# What Does This HipA Subdomain Surface Ask of a Binder?

The target is the HipA N-terminal subdomain 1 domain-containing protein from Burkholderiales; the binder is an 85-residue minibinder.

Target sequence: MNERVLQAYINDVLIGTLHEANGLWGFQYSHAWLENPNCYALSPHLPLTPNLVMDGATQRPVQWYFDNLLPEEGQRSLLAADAKIDRADAFGLLAYSGHATVFGN

Starting binder sequence: ESIRMQFAKIMARIFKRALREWKRTGDPEVLRLAVEEYDHMRETFKNDPEVLREIERLLEEEAELFRLFQEELPEFRREERRRRQ

Here is the predicted structure of the unmutated complex.
Amino acid sequence: MNERVLQAYINDVLIGTLHEANGLWGFQYSHAWLENPNCYALSPHLPLTPNLVMDGATQRPVQWYFDNLLPEEGQRSLLAADAKIDRADAFGLLAYSGHATVFGN
Amino acid sequence: ESIRMQFAKIMARIFKRALREWKRTGDPEVLRLAVEEYDHMRETFKNDPEVLREIERLLEEEAELFRLFQEELPEFRREERRRRQ
Repeated sequence: MNERVLQAYINDVLIGTLHEANGLWGFQYSHAWLENPNCYALSPHLPLTPNLVMDGATQRPVQWYFDNLLPEEGQRSLLAADAKIDRADAFGLLAYSGHATVFGN
Repeated sequence: ESIRMQFAKIMARIFKRALREWKRTGDPEVLRLAVEEYDHMRETFKNDPEVLREIERLLEEEAELFRLFQEELPEFRREERRRRQ
């Protein structure tokens, strides 16, 4: 099974790279973000580190954070129907809805 | 709008979603996640009063949920201190 990868942006600033393989998510902050004097951790469970932060079997802070960016309930189902993918496929929904920008106004 | 402000709005959104999940489930682990997000949000912007005021404004949109959270917070922190003894 192949790895899926997304670039995460706020406006034009690359925050990091989001990975998924076999249902396990990973996130790595970009060097540009880490060098930004105004940078912040996305989540208390996604600390500022140059290392890849990986989800495990029981703790899934990466998936949890990014899943929470998606619409809830019925709006999520409408998005999934439009994308023609399973509403449980959070990574796919992020790719469909934010193909240029994961974050932003 | 600044990156700092956009980031704060995302943090507030995630916090409010955790609060709604906590109200729905009563799950103490969801409450823990909400407390962690709340503390992270305030620490991140502790020296930026303009951002903190906007966060407060965003939390007022869910004032009832936030009030319930604030009522539970002292007991949550007492339980955390007890576990450290």

Where is the site? The target offers a mixed surface. Trp33, Trp64, Tyr65, Asp67, Asn68 and Leu69 lie in helices, Ile10 and Val13 in strands, and the rest in loops: Asn11, the stretch from Asn38 to His45, Leu70, Glu72, Phe103 and Asn105. Greasy and aromatic patches therefore sit beside polar groups and one acidic side chain, Glu72. The binder meets this surface with two helices, called helix 1 and helix 2 below.

Structures and outcomes here are all computed, not measured, so read every effect on binding as a prediction. Each mutant is compared with the running best, which changes only when a mutant beats it.

## 1. F7Q and R17Y

What happens when two helix 1 residues change together, Phe7 to glutamine and Arg17 to tyrosine?

Result: The pair is predicted to be strongly deleterious, and the starting design remains the running best. Phe7 had rested against the target's Ile10, Tyr40 and Leu42. Arg17 had hydrogen-bonded to Asn68 and to the backbone of Leu70, with a salt bridge to Glu72. The mutant is no longer placed confidently, so its new contacts cannot be read. Losing a greasy side chain and a positive charge together plausibly hurts, but the two effects cannot be separated.

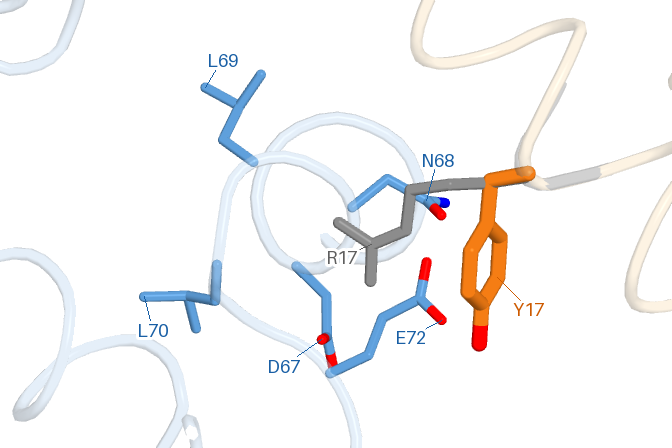
R17Y laid onto the earlier design's pose, with the old side chain gray, the new one orange, and target residues Asp67, Asn68, Leu69, Leu70 and Glu72 blue. Each close-up shows one of several predicted models, with close polar atoms joined by dashes; only those that persist from model to model count as bonds in the text.

## 2. E1K and R13E

Can charge be reversed at two places, the loop residue Glu1 and the helix 1 residue Arg13?

Result: Computed binding hardly moves; the pair is about neutral and is not carried forward. Arg13 had hydrogen-bonded to the backbone of the target's Leu69, and Glu13 makes no steady contact. Meanwhile Lys1 gains a hydrogen bond from its own backbone to Asn11, and Gln6 now touches Asn11 too. Perhaps gains at one end offset the loss at the other, though the pair cannot prove it.

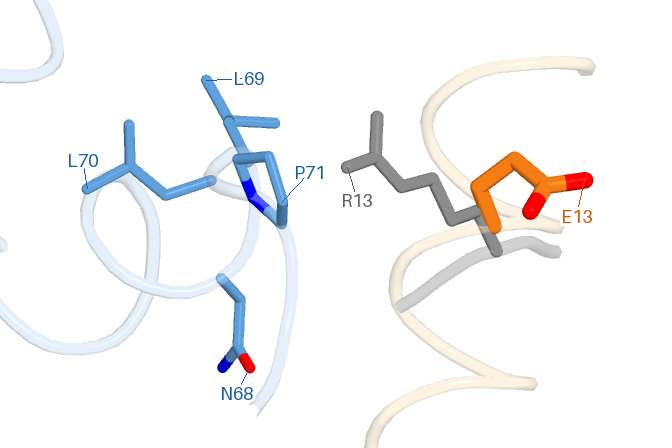
R13E beside target residues Asn68, Leu69, Leu70 and Pro71.

## 3. E36K and H40F

Now helix 2. What if Glu36 becomes lysine and His40 becomes phenylalanine?

Result: The calculation disfavors this mutant, and the running best stands. Glu36 had hydrogen-bonded to the target's His45; Lys36 only lies against it. His40 had hydrogen-bonded to the backbone of Ala41, while Phe40 keeps just the contacts with Ala41, Ser43 and Pro44. The likely cost is lost polar pairing, since both new side chains still touch the same neighbors.

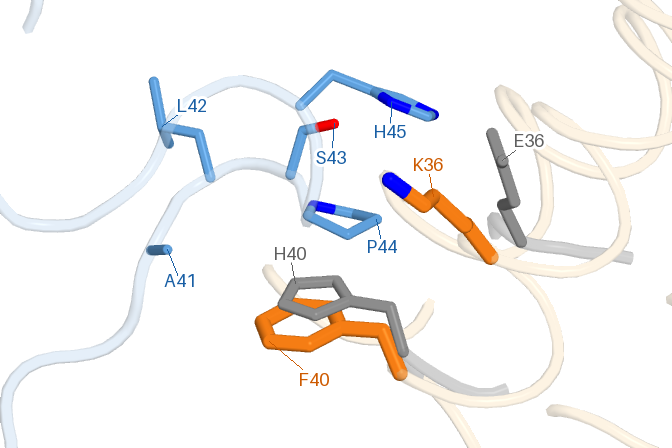
H40F and E36K beside target residues Ala41, Leu42, Ser43, Pro44 and His45.

## 4. I14Q and D48F

Would a polar residue serve at helix 1 position 14, with a phenylalanine replacing the loop residue Asp48?

Result: Computed binding goes up, and both mutations enter the running best. Ile14 had touched Trp64 and Tyr65. Gln14 gives up Trp64 but hydrogen-bonds to the backbone of Tyr65. Phe48 comes only marginally near Tyr40, where Asp48 had no steady contact. The new hydrogen bond is a reasonable explanation, but the gain belongs to the pair.

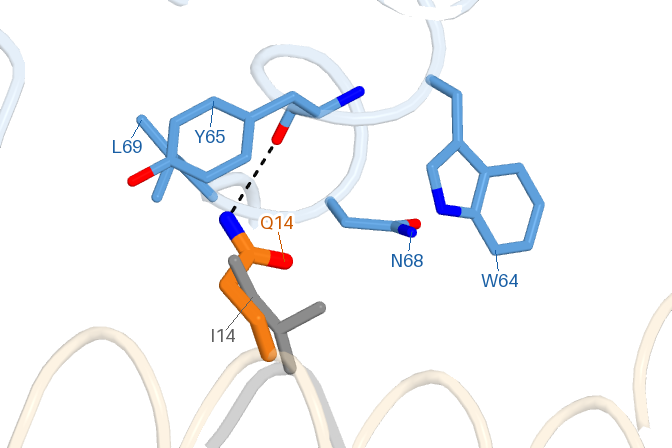
I14Q beside target residues Trp64, Tyr65, Asn68 and Leu69.

## 5. R4E, R17L and F45I

How does the running best take three mutations: Arg4 to glutamate and Arg17 to leucine on helix 1, and Phe45 to isoleucine on helix 2?

Result: Badly, by the calculation: the mutant is predicted to be far worse, and none of the three is kept. Arg4 and Phe45 had both met Tyr40, Arg4 with a hydrogen bond as well. Arg17 had paired with Glu72 and hydrogen-bonded to the backbone of Asn68 and Leu70. The mutant's placement is too uncertain to show replacements. Leucine cannot form Arg17's salt bridge, which may explain part of the fall.

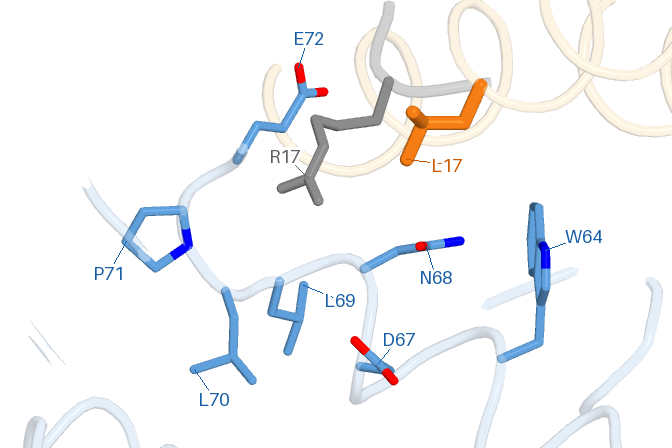
R17L beside target residues Trp64, Asp67, Asn68, Leu69, Leu70, Pro71 and Glu72.

## 6. Q14M, E37M and H40F

Does more greasy surface help? Here Gln14, Glu37 and His40 become methionine, methionine and phenylalanine.

Result: The triple mutant is predicted to be deleterious, so the running best keeps its polar trio. Met14 reaches Trp64, Tyr65, Asn68 and Leu69, and Met37 settles against Pro44. Yet Gln14's hydrogen bond to the backbone of Tyr65 disappears, as does His40's to the backbone of Ala41. Broader nonpolar contact seemingly does not repay those losses, although the share of each mutation is unknown.

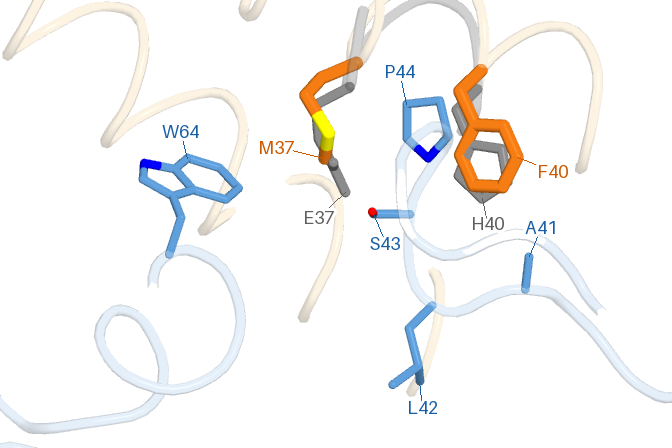
H40F and E37M beside target residues Ala41, Leu42, Ser43, Pro44 and Trp64.

## 7. F45H

One mutation alone: what if helix 2's Phe45 becomes histidine?

Result: This is favored by the calculation, and F45H joins the running best. The contacts explain it only partly. Phe45 had lain against Tyr40, whereas the binder's new His45 has no steady contact, and Arg4 loses its hydrogen bond to Tyr40. Elsewhere, Glu1's backbone hydrogen-bonds to Asn11, Ile3 reaches Asn11, and Phe7 reaches Phe103. Those distant gains may matter, but why this mutation brings them is unclear.

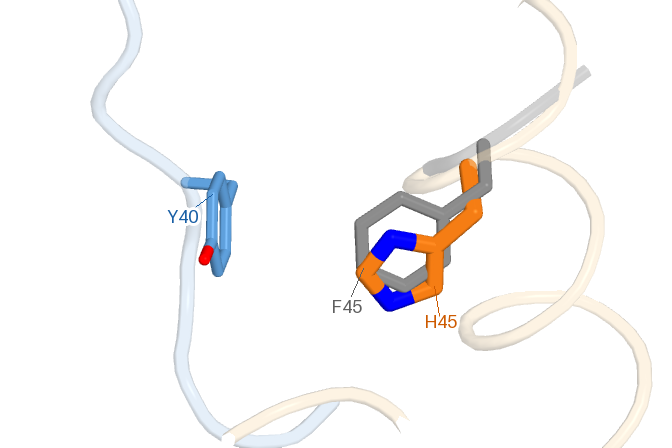
F45H beside target residue Tyr40.

## 8. R4Q, I10F and R13E

What if three helix 1 positions change at once, with Arg4 becoming glutamine, Ile10 phenylalanine and Arg13 glutamate?

Result: Computed binding goes down sharply, and the running best is unchanged. Arg4 had touched Tyr40, the binder's Ile10 had touched Tyr65 and Phe103, and Arg13 had hydrogen-bonded to the backbone of Leu69 and Leu70. No reliable placement remains to show what replaced them. The bulkier Phe10 may fit poorly, but the combination hides the cause. R13E was about neutral alongside E1K, so it is a weak suspect by itself.

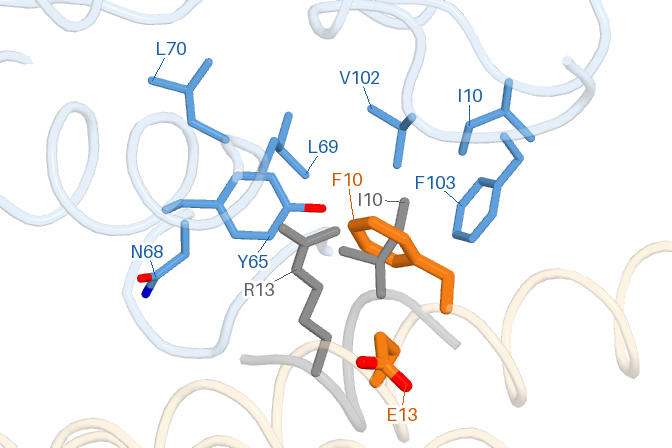
I10F and R13E beside target residues Ile10, Tyr65, Asn68, Leu69, Leu70, Val102 and Phe103.

## 9. F7L, R13L and L33R

Can a smaller greasy residue, a lost charge and a gained charge work together? Phe7 and Arg13 on helix 1 become leucine, and Leu33 on helix 2 becomes arginine.

Result: Yes, in the model: the trio is predicted to be beneficial and is carried forward. Leu7 keeps the target's Ile10, Trp33, Tyr40 and Leu42, but drops Ile15 and Phe103. Leu13 swaps backbone hydrogen bonds for nonpolar contact with Leu69. Arg33 lies against the target's His45 and Trp64, where Leu33 had made only slight contact with His45. That added contact may help, but no single mutation earns the credit.

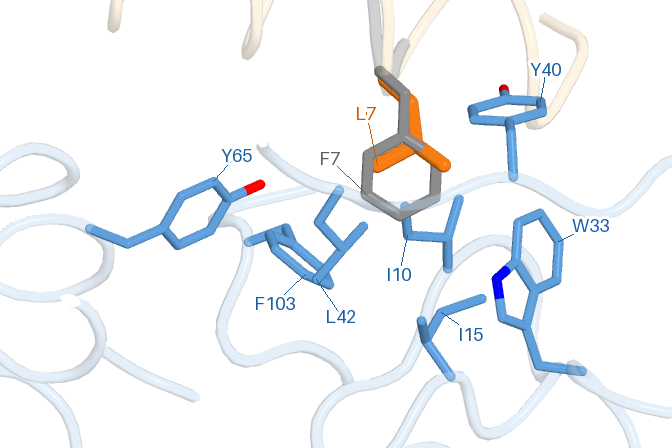
F7L beside target residues Ile10, Ile15, Trp33, Tyr40, Leu42, Tyr65 and Phe103.

## 10. E36V

Does helix 2 position 36 need its polar group, or will valine do?

Result: Valine is disfavored by the calculation, and Glu36 stays. Both residues touch Pro44, but only glutamate hydrogen-bonds to the target's His45. Because this mutation stands alone, the lost hydrogen bond is a good candidate for the cause. Smaller losses appear elsewhere too, including Gln14's hydrogen bond to Asn68.

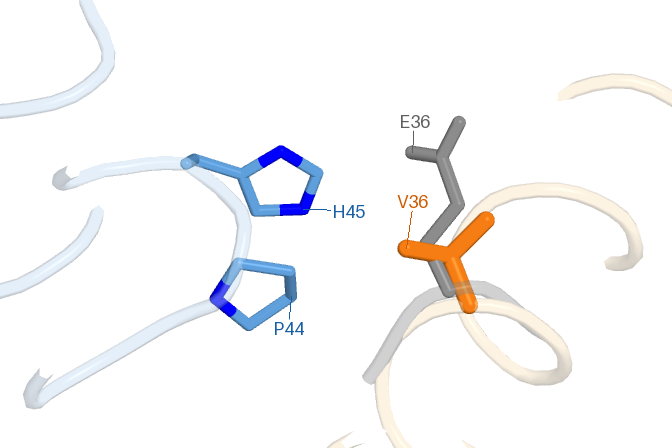
E36V beside target residues Pro44 and His45.

## 11. R4H

Is arginine needed at helix 1 position 4, or will histidine serve against the same tyrosine?

Result: The mutant is predicted to be worse, so Arg4 remains in the running best. Both side chains touch Tyr40, so that contact does not explain the drop. Histidine is shorter and usually less charged, which may matter. Met11 also loses its contact with Leu42.

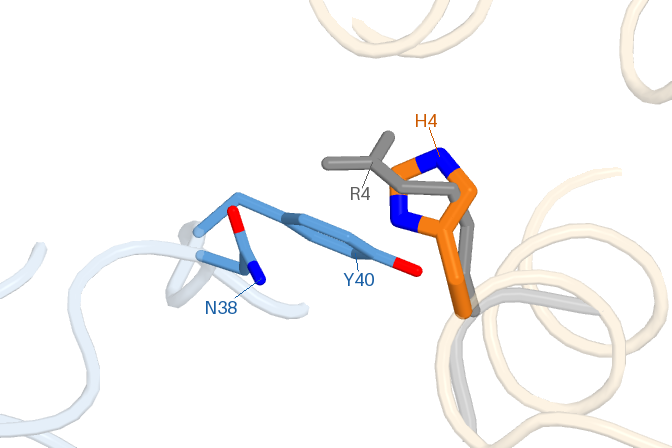
R4H beside target residues Asn38 and Tyr40.

## 12. L13R, R17D and E36K

What if Leu13 returns to arginine while Arg17 becomes aspartate and Glu36 becomes lysine?

Result: Predicted binding falls heavily, and all three mutations are left behind. Arg13 does hydrogen-bond to the backbone of Asn68 and Leu70. Asp17, however, puts a negative charge near the target's Glu72, and Arg20 loses its own salt bridge there. Lys36 keeps Pro44 but not the hydrogen bond to His45. Repulsion between like charges is a likely contributor, though not an isolated one.

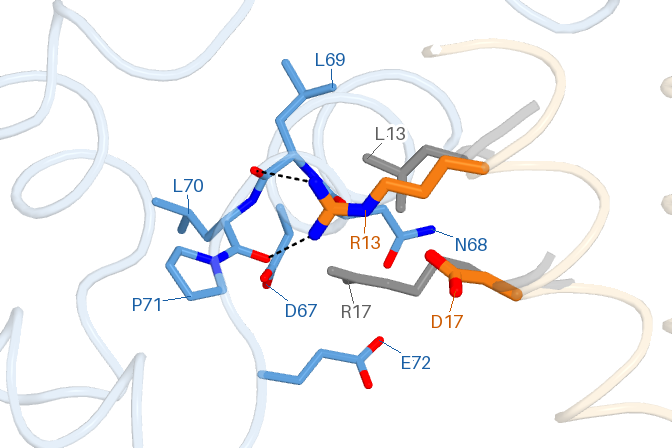
R17D and L13R beside target residues Asp67, Asn68, Leu69, Leu70, Pro71 and Glu72.

## 13. Q6K and R17K

If charge matters at position 17, will lysine do, with Gln6 also becoming lysine?

Result: The pair is predicted to be about neutral and does not replace the running best. Lys17 keeps the salt bridge to Glu72 and a hydrogen bond to the backbone of Asn68, losing only the one to Leu70. Lys6 keeps the target's Ile10 and Asn11 but loses its hydrogen bond to Asn105. Retained positive charge at position 17 plausibly explains the tolerance.

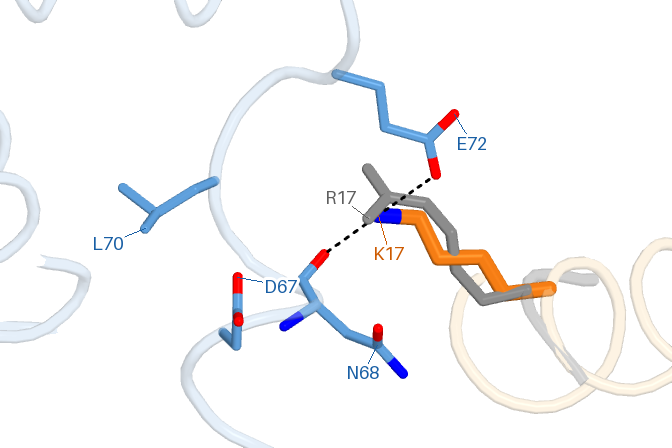
R17K beside target residues Asp67, Asn68, Leu70 and Glu72.

## 14. R20K

What about the same swap one turn along helix 1, at Arg20?

Result: Almost nothing changes in computed binding, and arginine is retained. Lys20 forms the same salt bridge to Glu72 that Arg20 did. The simple reading is that either positive side chain can fill this role.

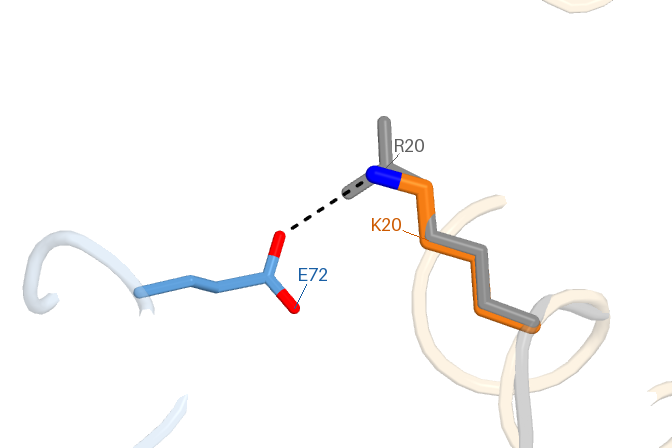
R20K beside target residue Glu72.

## 15. L7R and E37D

Can a charged residue sit at helix 1 position 7, while Glu37 on helix 2 is shortened to aspartate?

Result: The calculation strongly disfavors the pair, and the running best holds. Arg7 touches the same residues as Leu7 and even hydrogen-bonds to the backbone of Tyr40 and Ala41. Asp37 loses Glu37's hydrogen bond to Ser43. A likely cost is placing charge among the target's Ile10, Trp33 and Leu42, but E37D may contribute.

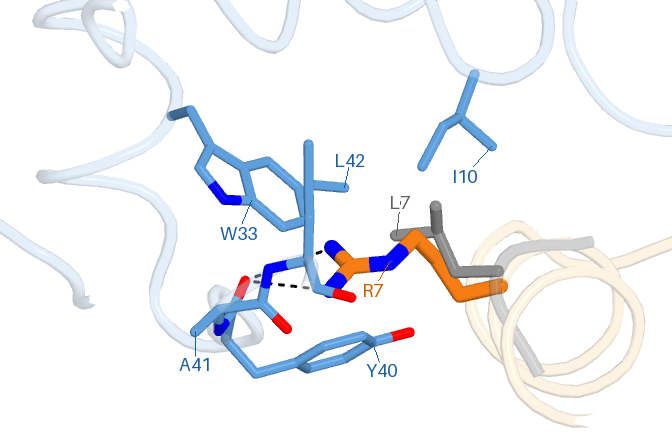
L7R beside target residues Ile10, Trp33, Tyr40, Ala41 and Leu42.

## 16. E1Y, S2A and H40Y

What if the loop residues Glu1 and Ser2 become tyrosine and alanine, and His40 becomes tyrosine?

Result: The mutant is predicted to be much worse, and nothing is adopted. Tyr40 of the binder keeps every contact His40 made, including the hydrogen bond to the backbone of Ala41. Tyr1 loses the backbone hydrogen bond to Asn11, and Ile3, Arg4 and Met11 each lose a contact. These changes fit a decline, but do not fully explain its size.

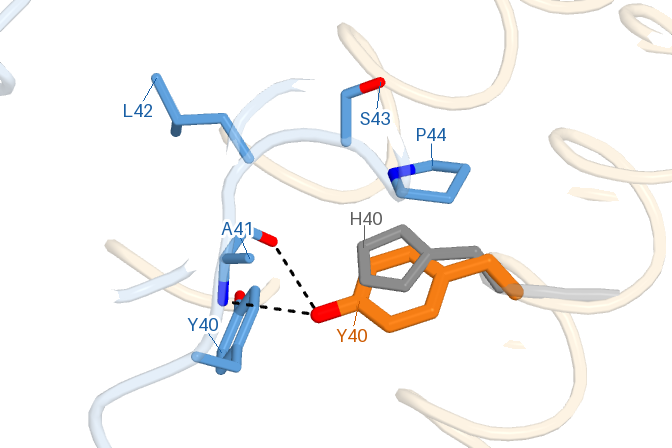
H40Y beside target residues Tyr40, Ala41, Leu42, Ser43 and Pro44.

## 17. E37I

Must position 37 be polar, or can isoleucine take over?

Result: Isoleucine is predicted to be neutral, so Glu37 stays without being shown essential. The hydrogen bond to Ser43 goes, but Ile37 touches Pro44, His45 and Trp64. Nonpolar contact may compensate for the lost polar one.

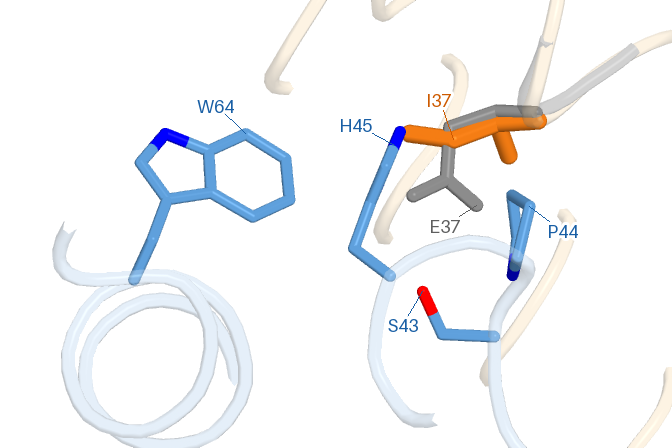
E37I beside target residues Ser43, Pro44, His45 and Trp64.

## 18. Q14Y, R17T and H40Y

Can aromatic residues at positions 14 and 40 carry a design whose Arg17 becomes threonine?

Result: Not according to the calculation, which puts this mutant far below the running best. Tyr14 spreads over Trp64, Tyr65, Asn68 and Leu69 but loses Gln14's hydrogen bonds. Thr17 still meets Asn68 but has no charge to pair with Glu72. The binder's Tyr40 again reproduces His40's contacts. The missing salt bridge is a plausible part of the loss.

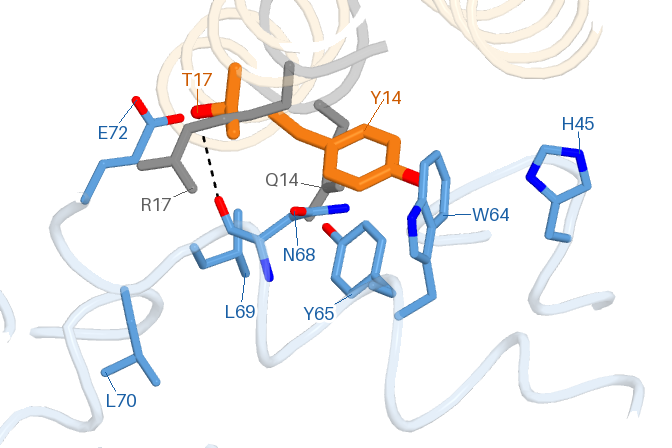
Q14Y and R17T beside target residues His45, Trp64, Tyr65, Asn68, Leu69, Leu70 and Glu72.

## 19. R17E and R33H

What if Arg17 becomes its charge opposite, and Arg33 becomes histidine?

Result: Computed binding drops steeply, and both arginines stay. Glu17 touches Trp64 and Asn68 but brings a negative charge close to Glu72, while Arg20 loses its salt bridge. His33 keeps the target's His45 but not Trp64. Charge repulsion again offers a sensible, though unisolated, explanation.

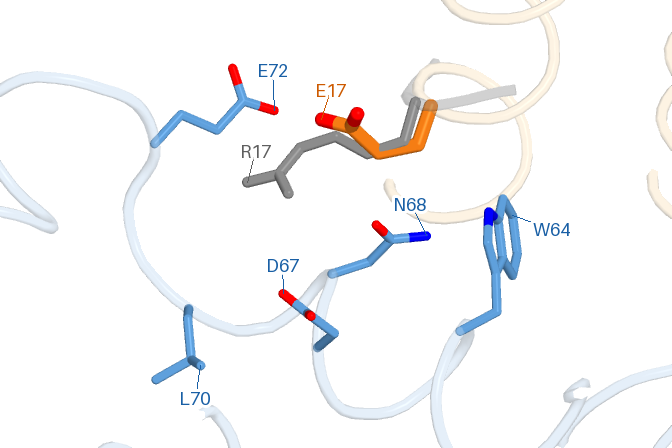
R17E beside target residues Trp64, Asp67, Asn68, Leu70 and Glu72.

## The overall best

The best design is the running best set by F7L, R13L and L33R, which also carries I14Q, D48F and F45H. It is predicted to be far better than the start, with a confidently modelled interface.

Final binder sequence: ESIRMQLAKIMALQFKRALREWKRTGDPEVLRRAVEEYDHMRETHKNFPEVLREIERLLEEEAELFRLFQEELPEFRREERRRRQ

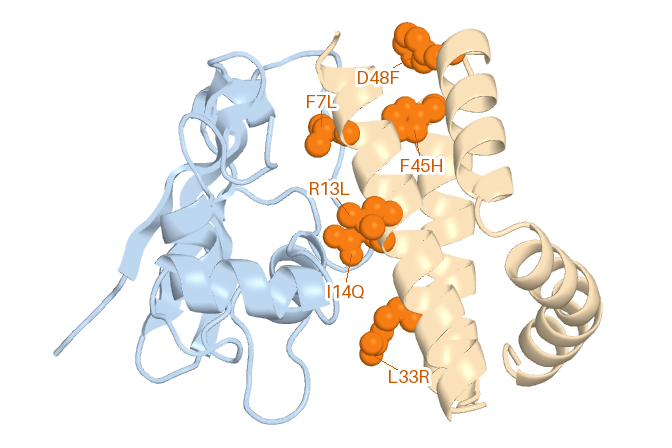
The whole final complex, with the target pale blue, the binder pale orange, and side chains that differ from the start shown as orange spheres.

## What this target wants from a binder

The predictions favor a positive side chain at position 17, facing Glu72. Lysine is tolerated there; every neutral or acidic replacement accompanies a large drop, though always alongside other mutations. Position 20 also accepts either arginine or lysine.

At position 7, the predictions favor a greasy residue against the target's Ile10, Trp33, Tyr40 and Leu42. Glutamine and arginine both appear in much worse mutants, again in combinations. At position 14, glutamine's hydrogen bonding looks more useful than broad contact from methionine or tyrosine.

On helix 2, keep Glu36 for the target's His45: valine alone is worse, and lysine appears only in losing combinations. His40 is the safer choice over phenylalanine or tyrosine, although neither was tested alone. Position 37 tolerates isoleucine. Histidine is favored at position 45, for reasons the contacts leave open.

Keep Arg4, since histidine alone is worse. Position 13 is less settled: leucine belongs to the best design, but glutamate was once about neutral. Above all, avoid acidic residues near Glu72, and do not assume that more contact means better predicted binding.